The target was PilP, a type IV pilus biogenesis protein from Roseobacteraceae. Its binding site consisted mainly of strands and loops bearing a mix of charged and nonpolar side chains.

Target sequence: MTSKTPPHVAAQATQSGVLQNRARLTLIGVMGSQKAPRALLMTSSGRTLRVELGDRTPSGKVVAIDAHSIVLNGGQGATRLSMPN

Starting antibody Fv: VH: QVQLVQSGAEVKKPGASVKVSCKASGYTFKTYDINWMRQAPGQGLEWMGWIFPLVSSPTYADKFQGRVTFTLDTSISTAYMELSRLRSDDTAVYYCARENNEGPYYFDYWGQGTLVTVSS VL: DVVMTQSPLSLPVTLGQPASISCRSSQSLVNYDDKNALHWYLQKPGQSPQLLIYLASNRFSGVPDRFSGSGSGTDFTLKISRVEAEDVGVYYCMQALQSTDTFGQGTKLEIK

Predicted starting complex, target first:
Amino acid sequence: MTSKTPPHVAAQATQSGVLQNRARLTLIGVMGSQKAPRALLMTSSGRTLRVELGDRTPSGKVVAIDAHSIVLNGGQGATRLSMPN
Amino acid sequence: QVQLVQSGAEVKKPGASVKVSCKASGYTFKTYDINWMRQAPGQGLEWMGWIFPLVSSPTYADKFQGRVTFTLDTSISTAYMELSRLRSDDTAVYYCARENNEGPYYFDYWGQGTLVTVSS
Amino acid sequence: DVVMTQSPLSLPVTLGQPASISCRSSQSLVNYDDKNALHWYLQKPGQSPQLLIYLASNRFSGVPDRFSGSGSGTDFTLKISRVEAEDVGVYYCMQALQSTDTFGQGTKLEIK
Repeated sequence: MTSKTPPHVAAQATQSGVLQNRARLTLIGVMGSQKAPRALLMTSSGRTLRVELGDRTPSGKVVAIDAHSIVLNGGQGATRLSMPN
Repeated sequence: QVQLVQSGAEVKKPGASVKVSCKASGYTFKTYDINWMRQAPGQGLEWMGWIFPLVSSPTYADKFQGRVTFTLDTSISTAYMELSRLRSDDTAVYYCARENNEGPYYFDYWGQGTLVTVSS
Repeated sequence: DVVMTQSPLSLPVTLGQPASISCRSSQSLVNYDDKNALHWYLQKPGQSPQLLIYLASNRFSGVPDRFSGSGSGTDFTLKISRVEAEDVGVYYCMQALQSTDTFGQGTKLEIK
């Protein structure tokens, strides 16, 4: 558990500690143009956030938006959120 | 120990381009953003934009849009800022800085600065 | 863009006396976490900027407790309870609310 060699355990514990300071985010829409992409995120409490590249959210900084996903950089690194099916 | 080491001073003529490097060490380069600032002589700090190593999706401040390009070489942990069509009022010290990625989003480590002088 | 306005721009202070620097933003800096996305940096002569205060009121590691930050929304203050010679330099506030950052003009603190 304390080893840094199995990073998924340490990363999950570290990400759990960091993520406990924020609501879990779900990607619910991608919109805008290729030059100015935007995304709609939802918190676990049902609040919606409209974001663009570079926006600083509780779950990380928006570093990429493509047609079906968003990448947030925070805590132990970048995390990709995909549209739910 | 986190360090950002920038390339040396440059003297350029109006209309030329300059490319400043920022070599990072002491941390996992691909997990942090790099921001660029500048400071004209006797003047304040000015934010130019940022780049993220993983996807290379730069954001540029409106003032520099169309003249500045940020790039990365992750194999050598180095960020680059290129400013084109230089004018005399681009004379400044240029800084790179790492942005904390754990929530406060402050610039925790800065390069030493690179003086770029644009003179005819 | 968010405009950041500092006052005063020049601050001569007698050694050992208090100093106060004001920073105002053209819009609220309260973020999604209900925190003020406002940071203070000090640039000592000949050096790169260094972080002093983050999120309006939190001292960064190694910053002496004579430095304090306060304020919320659009009005912020940095205070030095007793100015020391090493405090000389230019103080900048910076907003980091969303995708763009803006520095104030800077406040040059000098010992008179």

Residues were numbered sequentially along each chain, not by an antibody convention. Every structure and binding outcome here was predicted by computer rather than measured. Each round made replacements in the parent sequence, the best design up to that point, and was judged against it.

## Round 1

The heavy-chain replacement was L to K at position 54, in CDR-H2, where leucine only grazed target A78. The change was predicted to be roughly neutral for binding, and the parent sequence stayed. Lysine merely brushed target Q12, N73, G77 and A78, suggesting a peripheral position with little to gain from a charge.

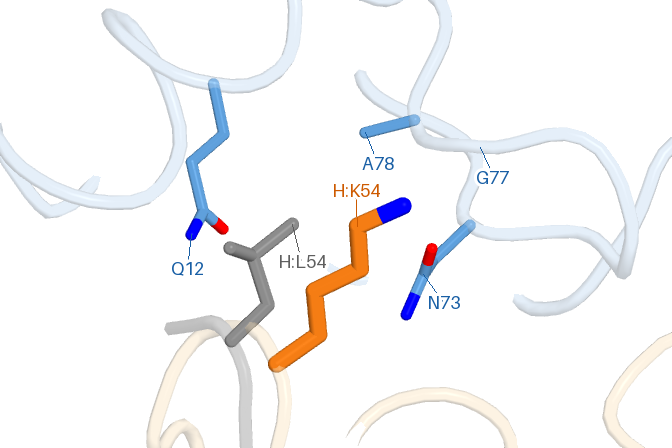
Heavy-chain L54 (gray, overlaid on the new pose) and its replacement K (orange) are shown with target Q12, N73, G77 and A78 (blue). Each close-up shows one of several predicted models, with close polar atoms joined by dashes; the text goes by what most predictions agree on, which may be fewer bonds.

## Round 2

Heavy-chain V to L at position 55 and G to L at position 103 came with light-chain Y to L at position 32. The valine had lightly touched target V63 and A64, the glycine had no lasting contact, and the tyrosine lay against target L49, T57 and P58.

What these replacements did to predicted binding was strengthen it, and the variant became the parent sequence. Heavy-chain L55 reached target V71, heavy-chain L103 covered target P58, and light-chain L32 kept target L49 and P58. Added nonpolar contact probably helped, though this round could not divide the credit.

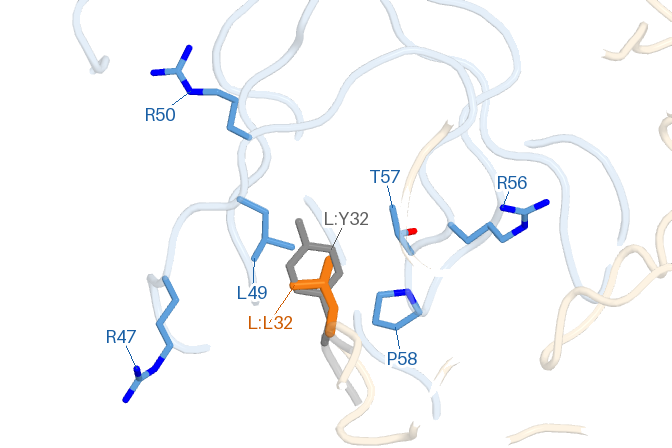
Light-chain Y to L at position 32 is shown with target R47, L49, R50, R56, T57 and P58.

## Round 3

Heavy-chain F to I at position 52 and E to D at position 99 joined light-chain S to G at position 99. The phenylalanine had rested on target V63, N73 and A78, the glutamate formed salt bridges with target R56 and K61, and the serine hydrogen-bonded to target E52 and D55.

This variant lost much of its predicted affinity and was discarded. It could not be placed reliably on the target. Each side chain had shrunk and may have fallen short of its partners.

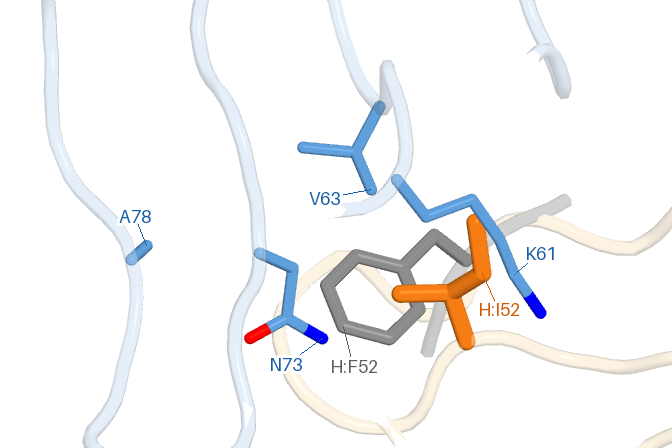
Heavy-chain F to I at position 52 is shown with target K61, V63, N73 and A78.

## Round 4

The heavy-chain replacement L to G at position 103 restored the original CDR-H3 residue where leucine had covered target P58. The change was predicted to hurt binding, so leucine stayed. Glycine made no lasting contact, and the binder shifted. This isolated a benefit of the leucine, probably from burying the proline ring or from making the loop less flexible.

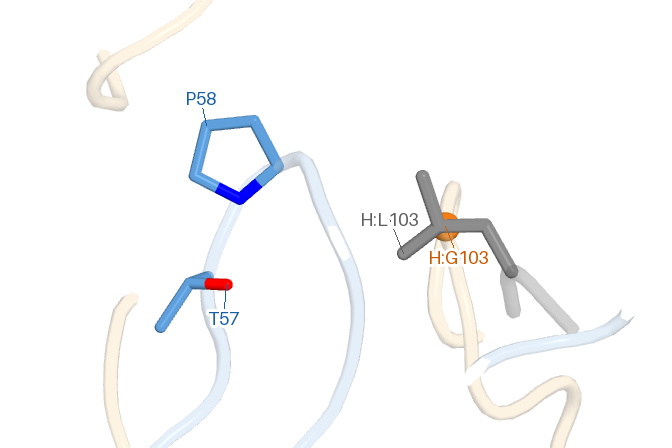
Heavy-chain L to G at position 103 is shown with target T57 and P58.

## Round 5

The heavy-chain replacement was D to Y at position 33, in CDR-H1, where aspartate formed a salt bridge with target K61. What it did to modelled binding was weaken it greatly, and it was dropped. No dependable bound structure emerged. The charge pair was necessarily gone, but the trouble may have been fitting a large ring into this space.

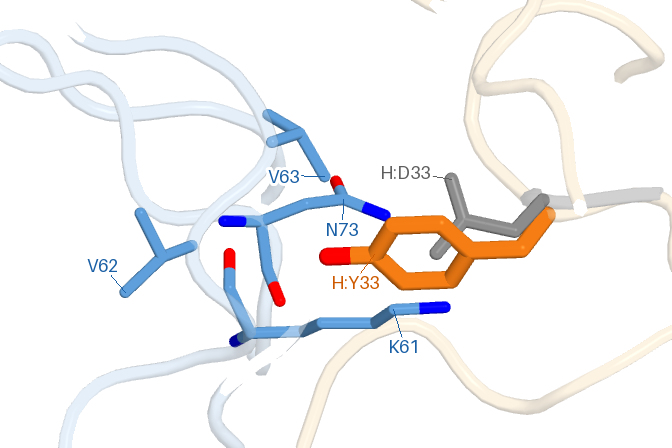
Heavy-chain D to Y at position 33 is overlaid on the parent's pose with target K61, V62, V63 and N73.

## Round 6

The heavy-chain replacement was E to A at position 102, where glutamate leaned on target G75. The variant roughly kept its predicted affinity, and the parent sequence stood. Alanine hardly reached that glycine, implying that neither the contact nor the charge contributed much.

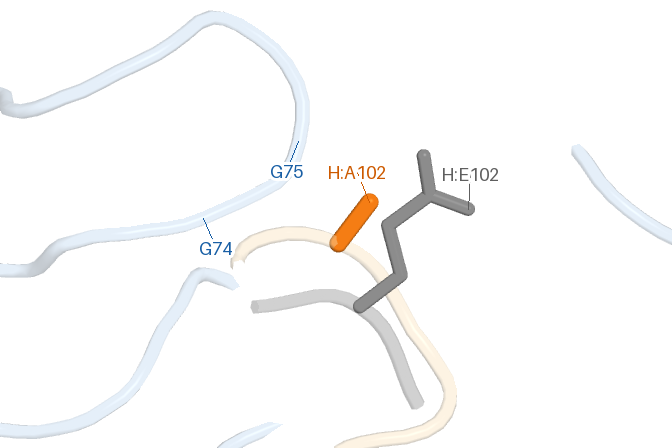
Heavy-chain E to A at position 102 is shown with target G74 and G75.

## Round 7

The light-chain replacement was S to Y at position 99, in CDR-L3. Serine had nestled against target E52 and G54, hydrogen-bonding to E52 and, through its backbone, to target D55. The change was predicted to hurt binding severely and was rejected. The variant's position on the target was uncertain. A bulky ring probably could not fit where the small serine had approached so closely.

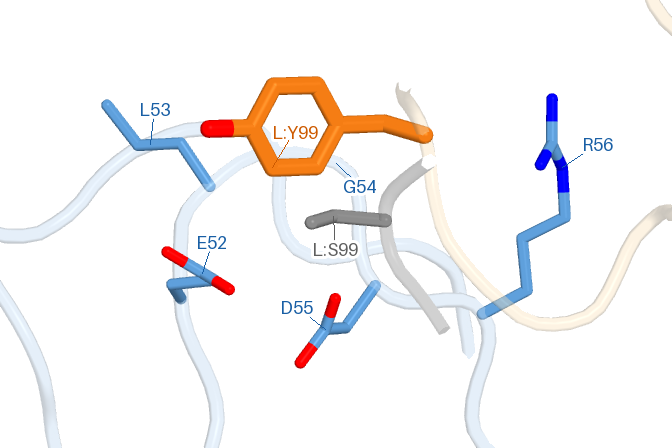
Light-chain S to Y at position 99 is shown with target E52, L53, G54, D55 and R56.

## Round 8

Heavy-chain L to F at position 54 accompanied light-chain D to V at position 33 and S to R at position 99. The leucine had grazed target A78, the aspartate lay on target P58, and the serine engaged target E52, G54 and D55.

Their effect on computed binding was to weaken it, and none was kept. Phenylalanine met target V9, valine retained target P58, and arginine formed a salt bridge with target E52. However, the binder shifted and light-chain A96 lost hold of target R56. The new charge pair may not have repaid the loss of serine's close fit.

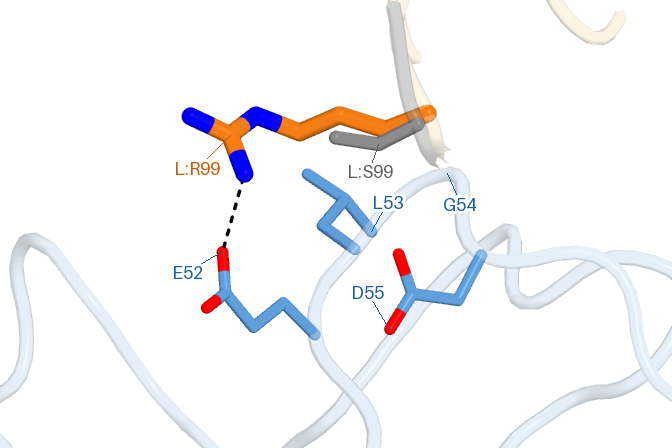
Light-chain S to R at position 99 is shown with target E52, L53, G54 and D55, the parent overlaid on the new pose.

## Round 9

The heavy-chain replacement was T to Q at position 31, whose backbone hydrogen-bonded to target N73. The variant kept about the same predicted affinity and was not adopted. Glutamine made the same bond, presumably because it required no particular side chain.

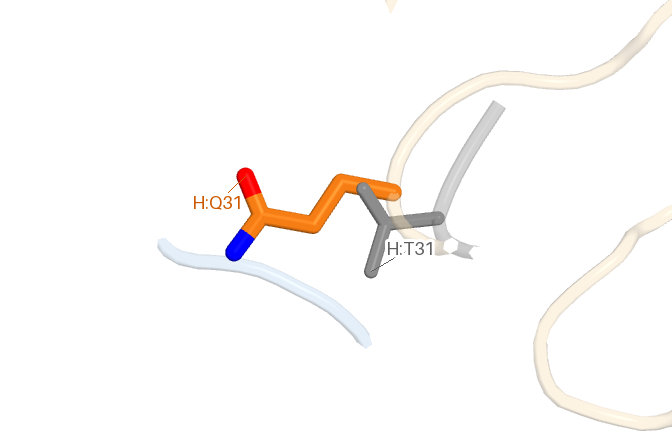
Heavy-chain T to Q at position 31 is shown, with no target residue near enough to draw.

## Round 10

The heavy-chain replacements were N to H at position 101, E to H at position 102 and Y to G at position 105. The asparagine had shared a backbone hydrogen bond with target G75, which the glutamate also touched. The tyrosine lay against target R56 and G60 and hydrogen-bonded to the latter's backbone.

The changes were predicted to hurt binding badly and were discarded. No trustworthy complex was obtained. Removing the aromatic ring was a plausible cause, though the histidines could have contributed.

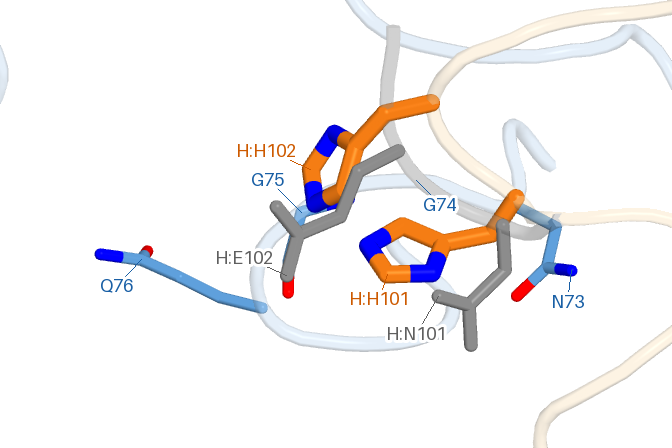
Heavy-chain N to H at position 101 and E to H at position 102 are overlaid on the parent's pose with target N73, G74, G75 and Q76.

## Round 11

The heavy-chain replacement Y to F at position 105 removed the hydroxyl that had bonded to the backbone of target G60. What this did to predicted binding was strengthen it, and it entered the parent sequence. The ring still lay against target R56 and G60, while light-chain D34 gained a salt bridge with target R47 and light-chain Q98 met target D55. The ring was apparently the useful part, and the hydroxyl's bond may not have repaid the cost of shedding water.

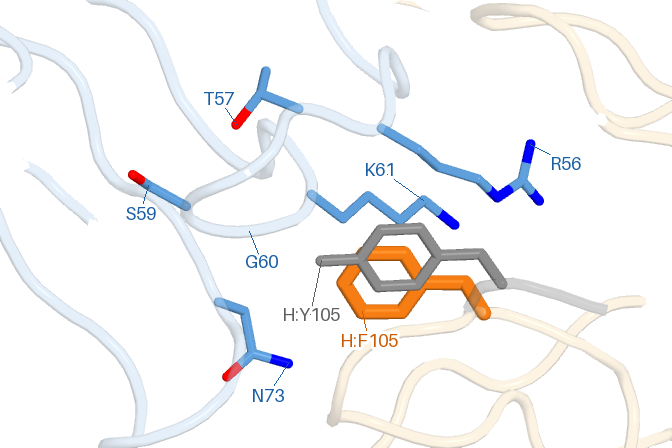
Heavy-chain Y to F at position 105 is shown with target R56, T57, S59, G60, K61 and N73.

## Round 12

Heavy-chain N to S at position 101 came with light-chain D to G at position 34 and Q to K at position 98. The asparagine had bonded to target G75, the aspartate paired with target R47, and the glutamine touched target D55 while its backbone bonded to target R56.

The variant lost predicted affinity and was set aside. Serine and lysine preserved the backbone bonds, but glycine lost the salt bridge, and light-chain L32 lost a backbone bond to target R47. A loosened CDR-L1 was one possible cause.

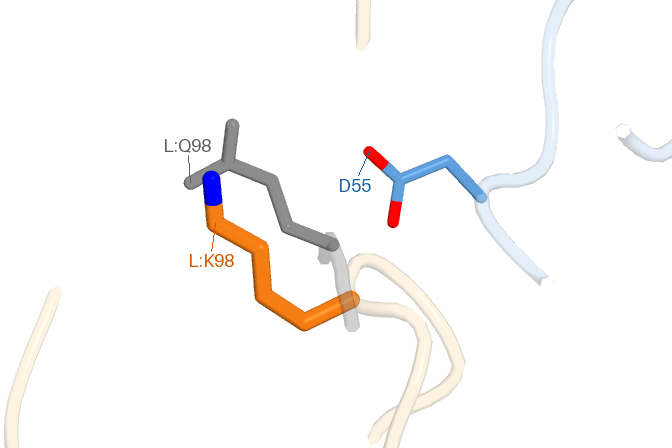
Light-chain Q to K at position 98 is shown with target D55.

## Round 13

Heavy-chain T to N at position 31 and L to V at position 55 joined light-chain D to G at position 34. The old residues had contacted target N73, V71 and R47, respectively.

The changes were expected to hurt binding, and the parent sequence remained. Asparagine kept the backbone bond, valine touched target A64 instead of V71, and glycine lost target R47. Suspicion again fell on the glycine, but it was never tested alone, and the shorter valine may also have mattered.

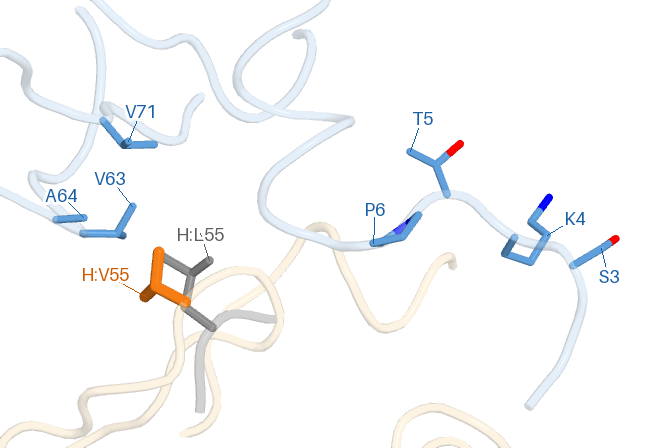
Heavy-chain L to V at position 55 is shown with target residues including V63, A64 and V71.

## Round 14

Heavy-chain D to L at position 33 and S to T at position 57 accompanied light-chain Q to K at position 98. The aspartate had paired with target K61, the serine grazed target V63, and the glutamine contacted target D55 and R56.

Their effect on modelled binding was to strengthen it, and all were carried forward. Leucine lay against target K61 and V63, threonine still only grazed V63, and lysine formed salt bridges with target E52 and D55. Light-chain D34 lost its bridge to target R47, so neither that charge pair nor the one at heavy-chain position 33 appeared essential. The gain could have come from leucine's nonpolar fit, lysine's match to the acidic patch, or both.

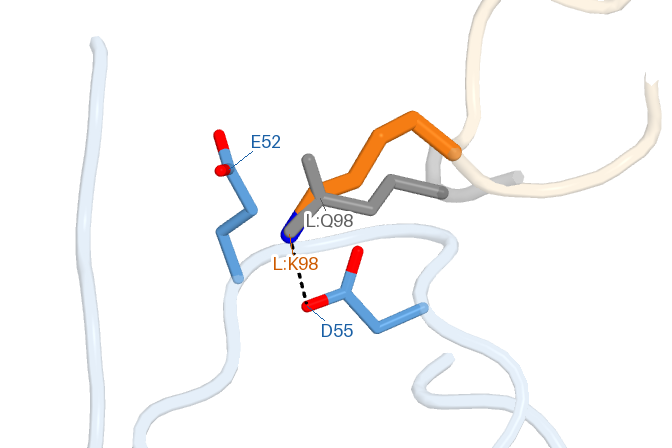
Light-chain Q to K at position 98 is shown with target E52 and D55, the parent overlaid on the new pose.

## Round 15

Heavy-chain T to N at position 31 was now made alone, at the residue whose backbone bonded to target N73. The variant essentially kept its computed affinity, and threonine stayed. The bond persisted, again suggesting a tolerant position. Light-chain D34 regained its salt bridge with target R47 without evident benefit.

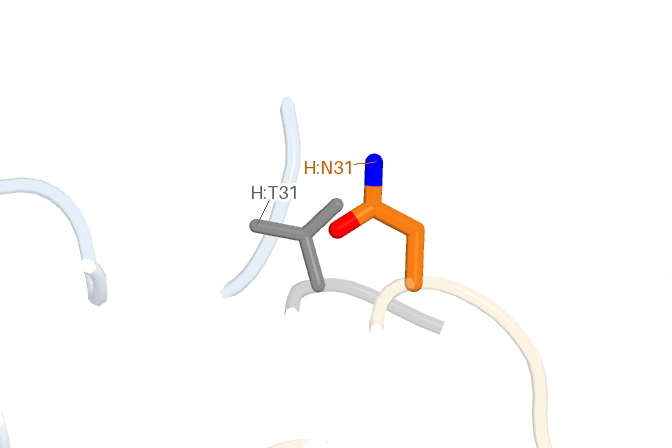
Heavy-chain T to N at position 31 is shown, with no target residue close enough to appear.

## Round 16

The heavy-chain replacement was P to K at position 58, in CDR-H2, where proline had no persistent target contact. The change was predicted to help binding and entered the parent sequence. Lysine only brushed target L53, while light-chain K98 settled against target D55 and light-chain S99 regained a hydrogen bond to target E52. Other contacts were lost, so the contacts did not clearly explain the gain. Removing proline may have let the backbone adjust.

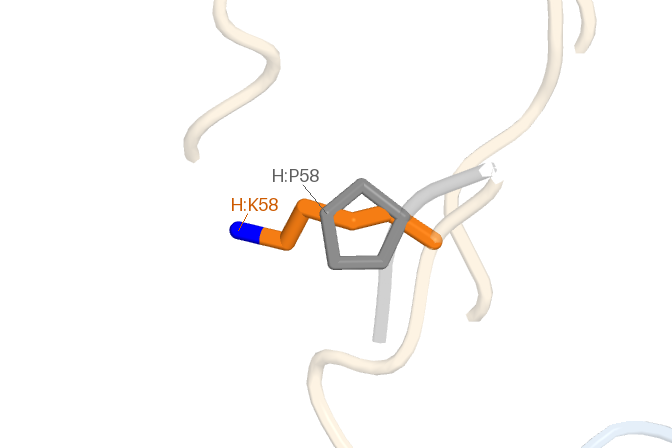
Heavy-chain P to K at position 58 is shown with the parent overlaid on the new pose and no target residue near enough to draw.

## Round 17

The light-chain replacements were D to G at position 33, K to W at position 98 and S to V at position 99. The aspartate had rested on target P58, the lysine bonded to target R50, D55 and R56, and the serine hydrogen-bonded to target E52 and D55.

What they did to predicted binding was weaken it sharply, and they were rejected. The binder shifted, glycine lost contact, tryptophan scarcely reached target R56, and valine touched target E52 and G54 without hydrogen bonds. Nonpolar side chains probably suited this acidic patch poorly, although no replacement was isolated.

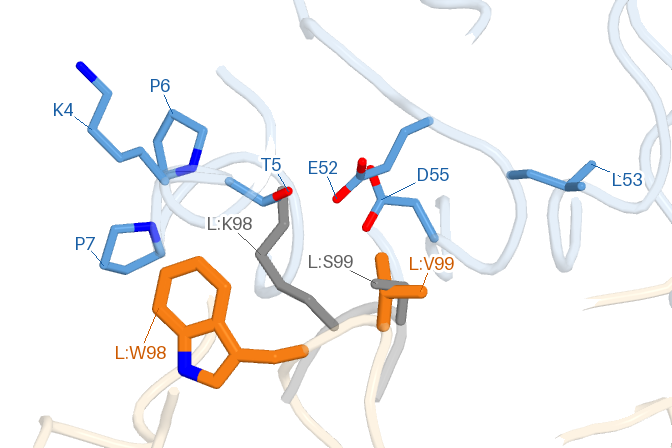
Light-chain K to W at position 98 and S to V at position 99 are shown with target residues including E52, L53 and D55, the parent overlaid on the new pose.

## The resulting design

The best design came from round 16, with predicted binding far better than at the start. It carried heavy-chain L33, L55, T57, K58, L103 and F105, and light-chain L32 and K98.

Final sequence: VH: QVQLVQSGAEVKKPGASVKVSCKASGYTFKTYLINWMRQAPGQGLEWMGWIFPLLSTKTYADKFQGRVTFTLDTSISTAYMELSRLRSDDTAVYYCARENNELPFYFDYWGQGTLVTVSS VL: DVVMTQSPLSLPVTLGQPASISCRSSQSLVNLDDKNALHWYLQKPGQSPQLLIYLASNRFSGVPDRFSGSGSGTDFTLKISRVEAEDVGVYYCMQALKSTDTFGQGTKLEIK

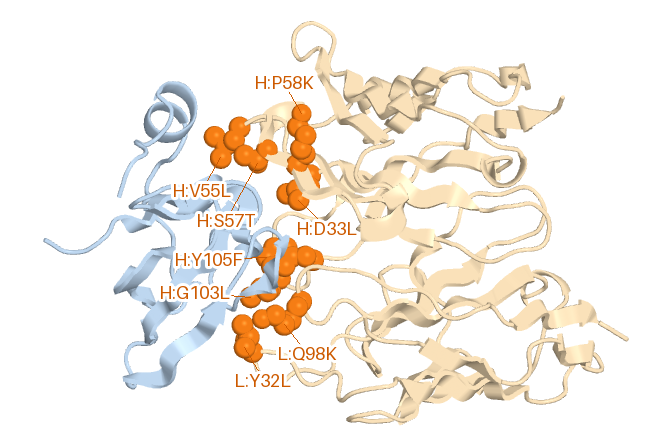
The whole final complex is shown with the target pale blue, the binder pale orange and the side chains that differ from the start as orange spheres.

The predictions favored nonpolar cover over much of the site. Heavy-chain L103 on target P58 and heavy-chain F105 on target R56 and G60 were each supported by a single replacement, as was lysine over proline at peripheral heavy-chain position 58. Leucines at heavy-chain positions 33 and 55 and light-chain position 32 were favored only within combinations. Heavy-chain W50 and F52 supplied aromatic contact around target V63.

The favored designs also matched the target's charges. Heavy-chain E99 paired with target R56 and K61, and light-chain D101 with target R56. The acidic patch at target E52 and D55 was met by positive light-chain K98 and small, polar light-chain S99.

Heavy-chain positions 31, 54 and 102 tolerated the single replacements tried. The predictions argued against bulky rings at heavy-chain position 33 and light-chain position 99, against glycine at heavy-chain position 103 and, less certainly, against glycine at other contacting loop positions or nonpolar side chains facing the acidic patch.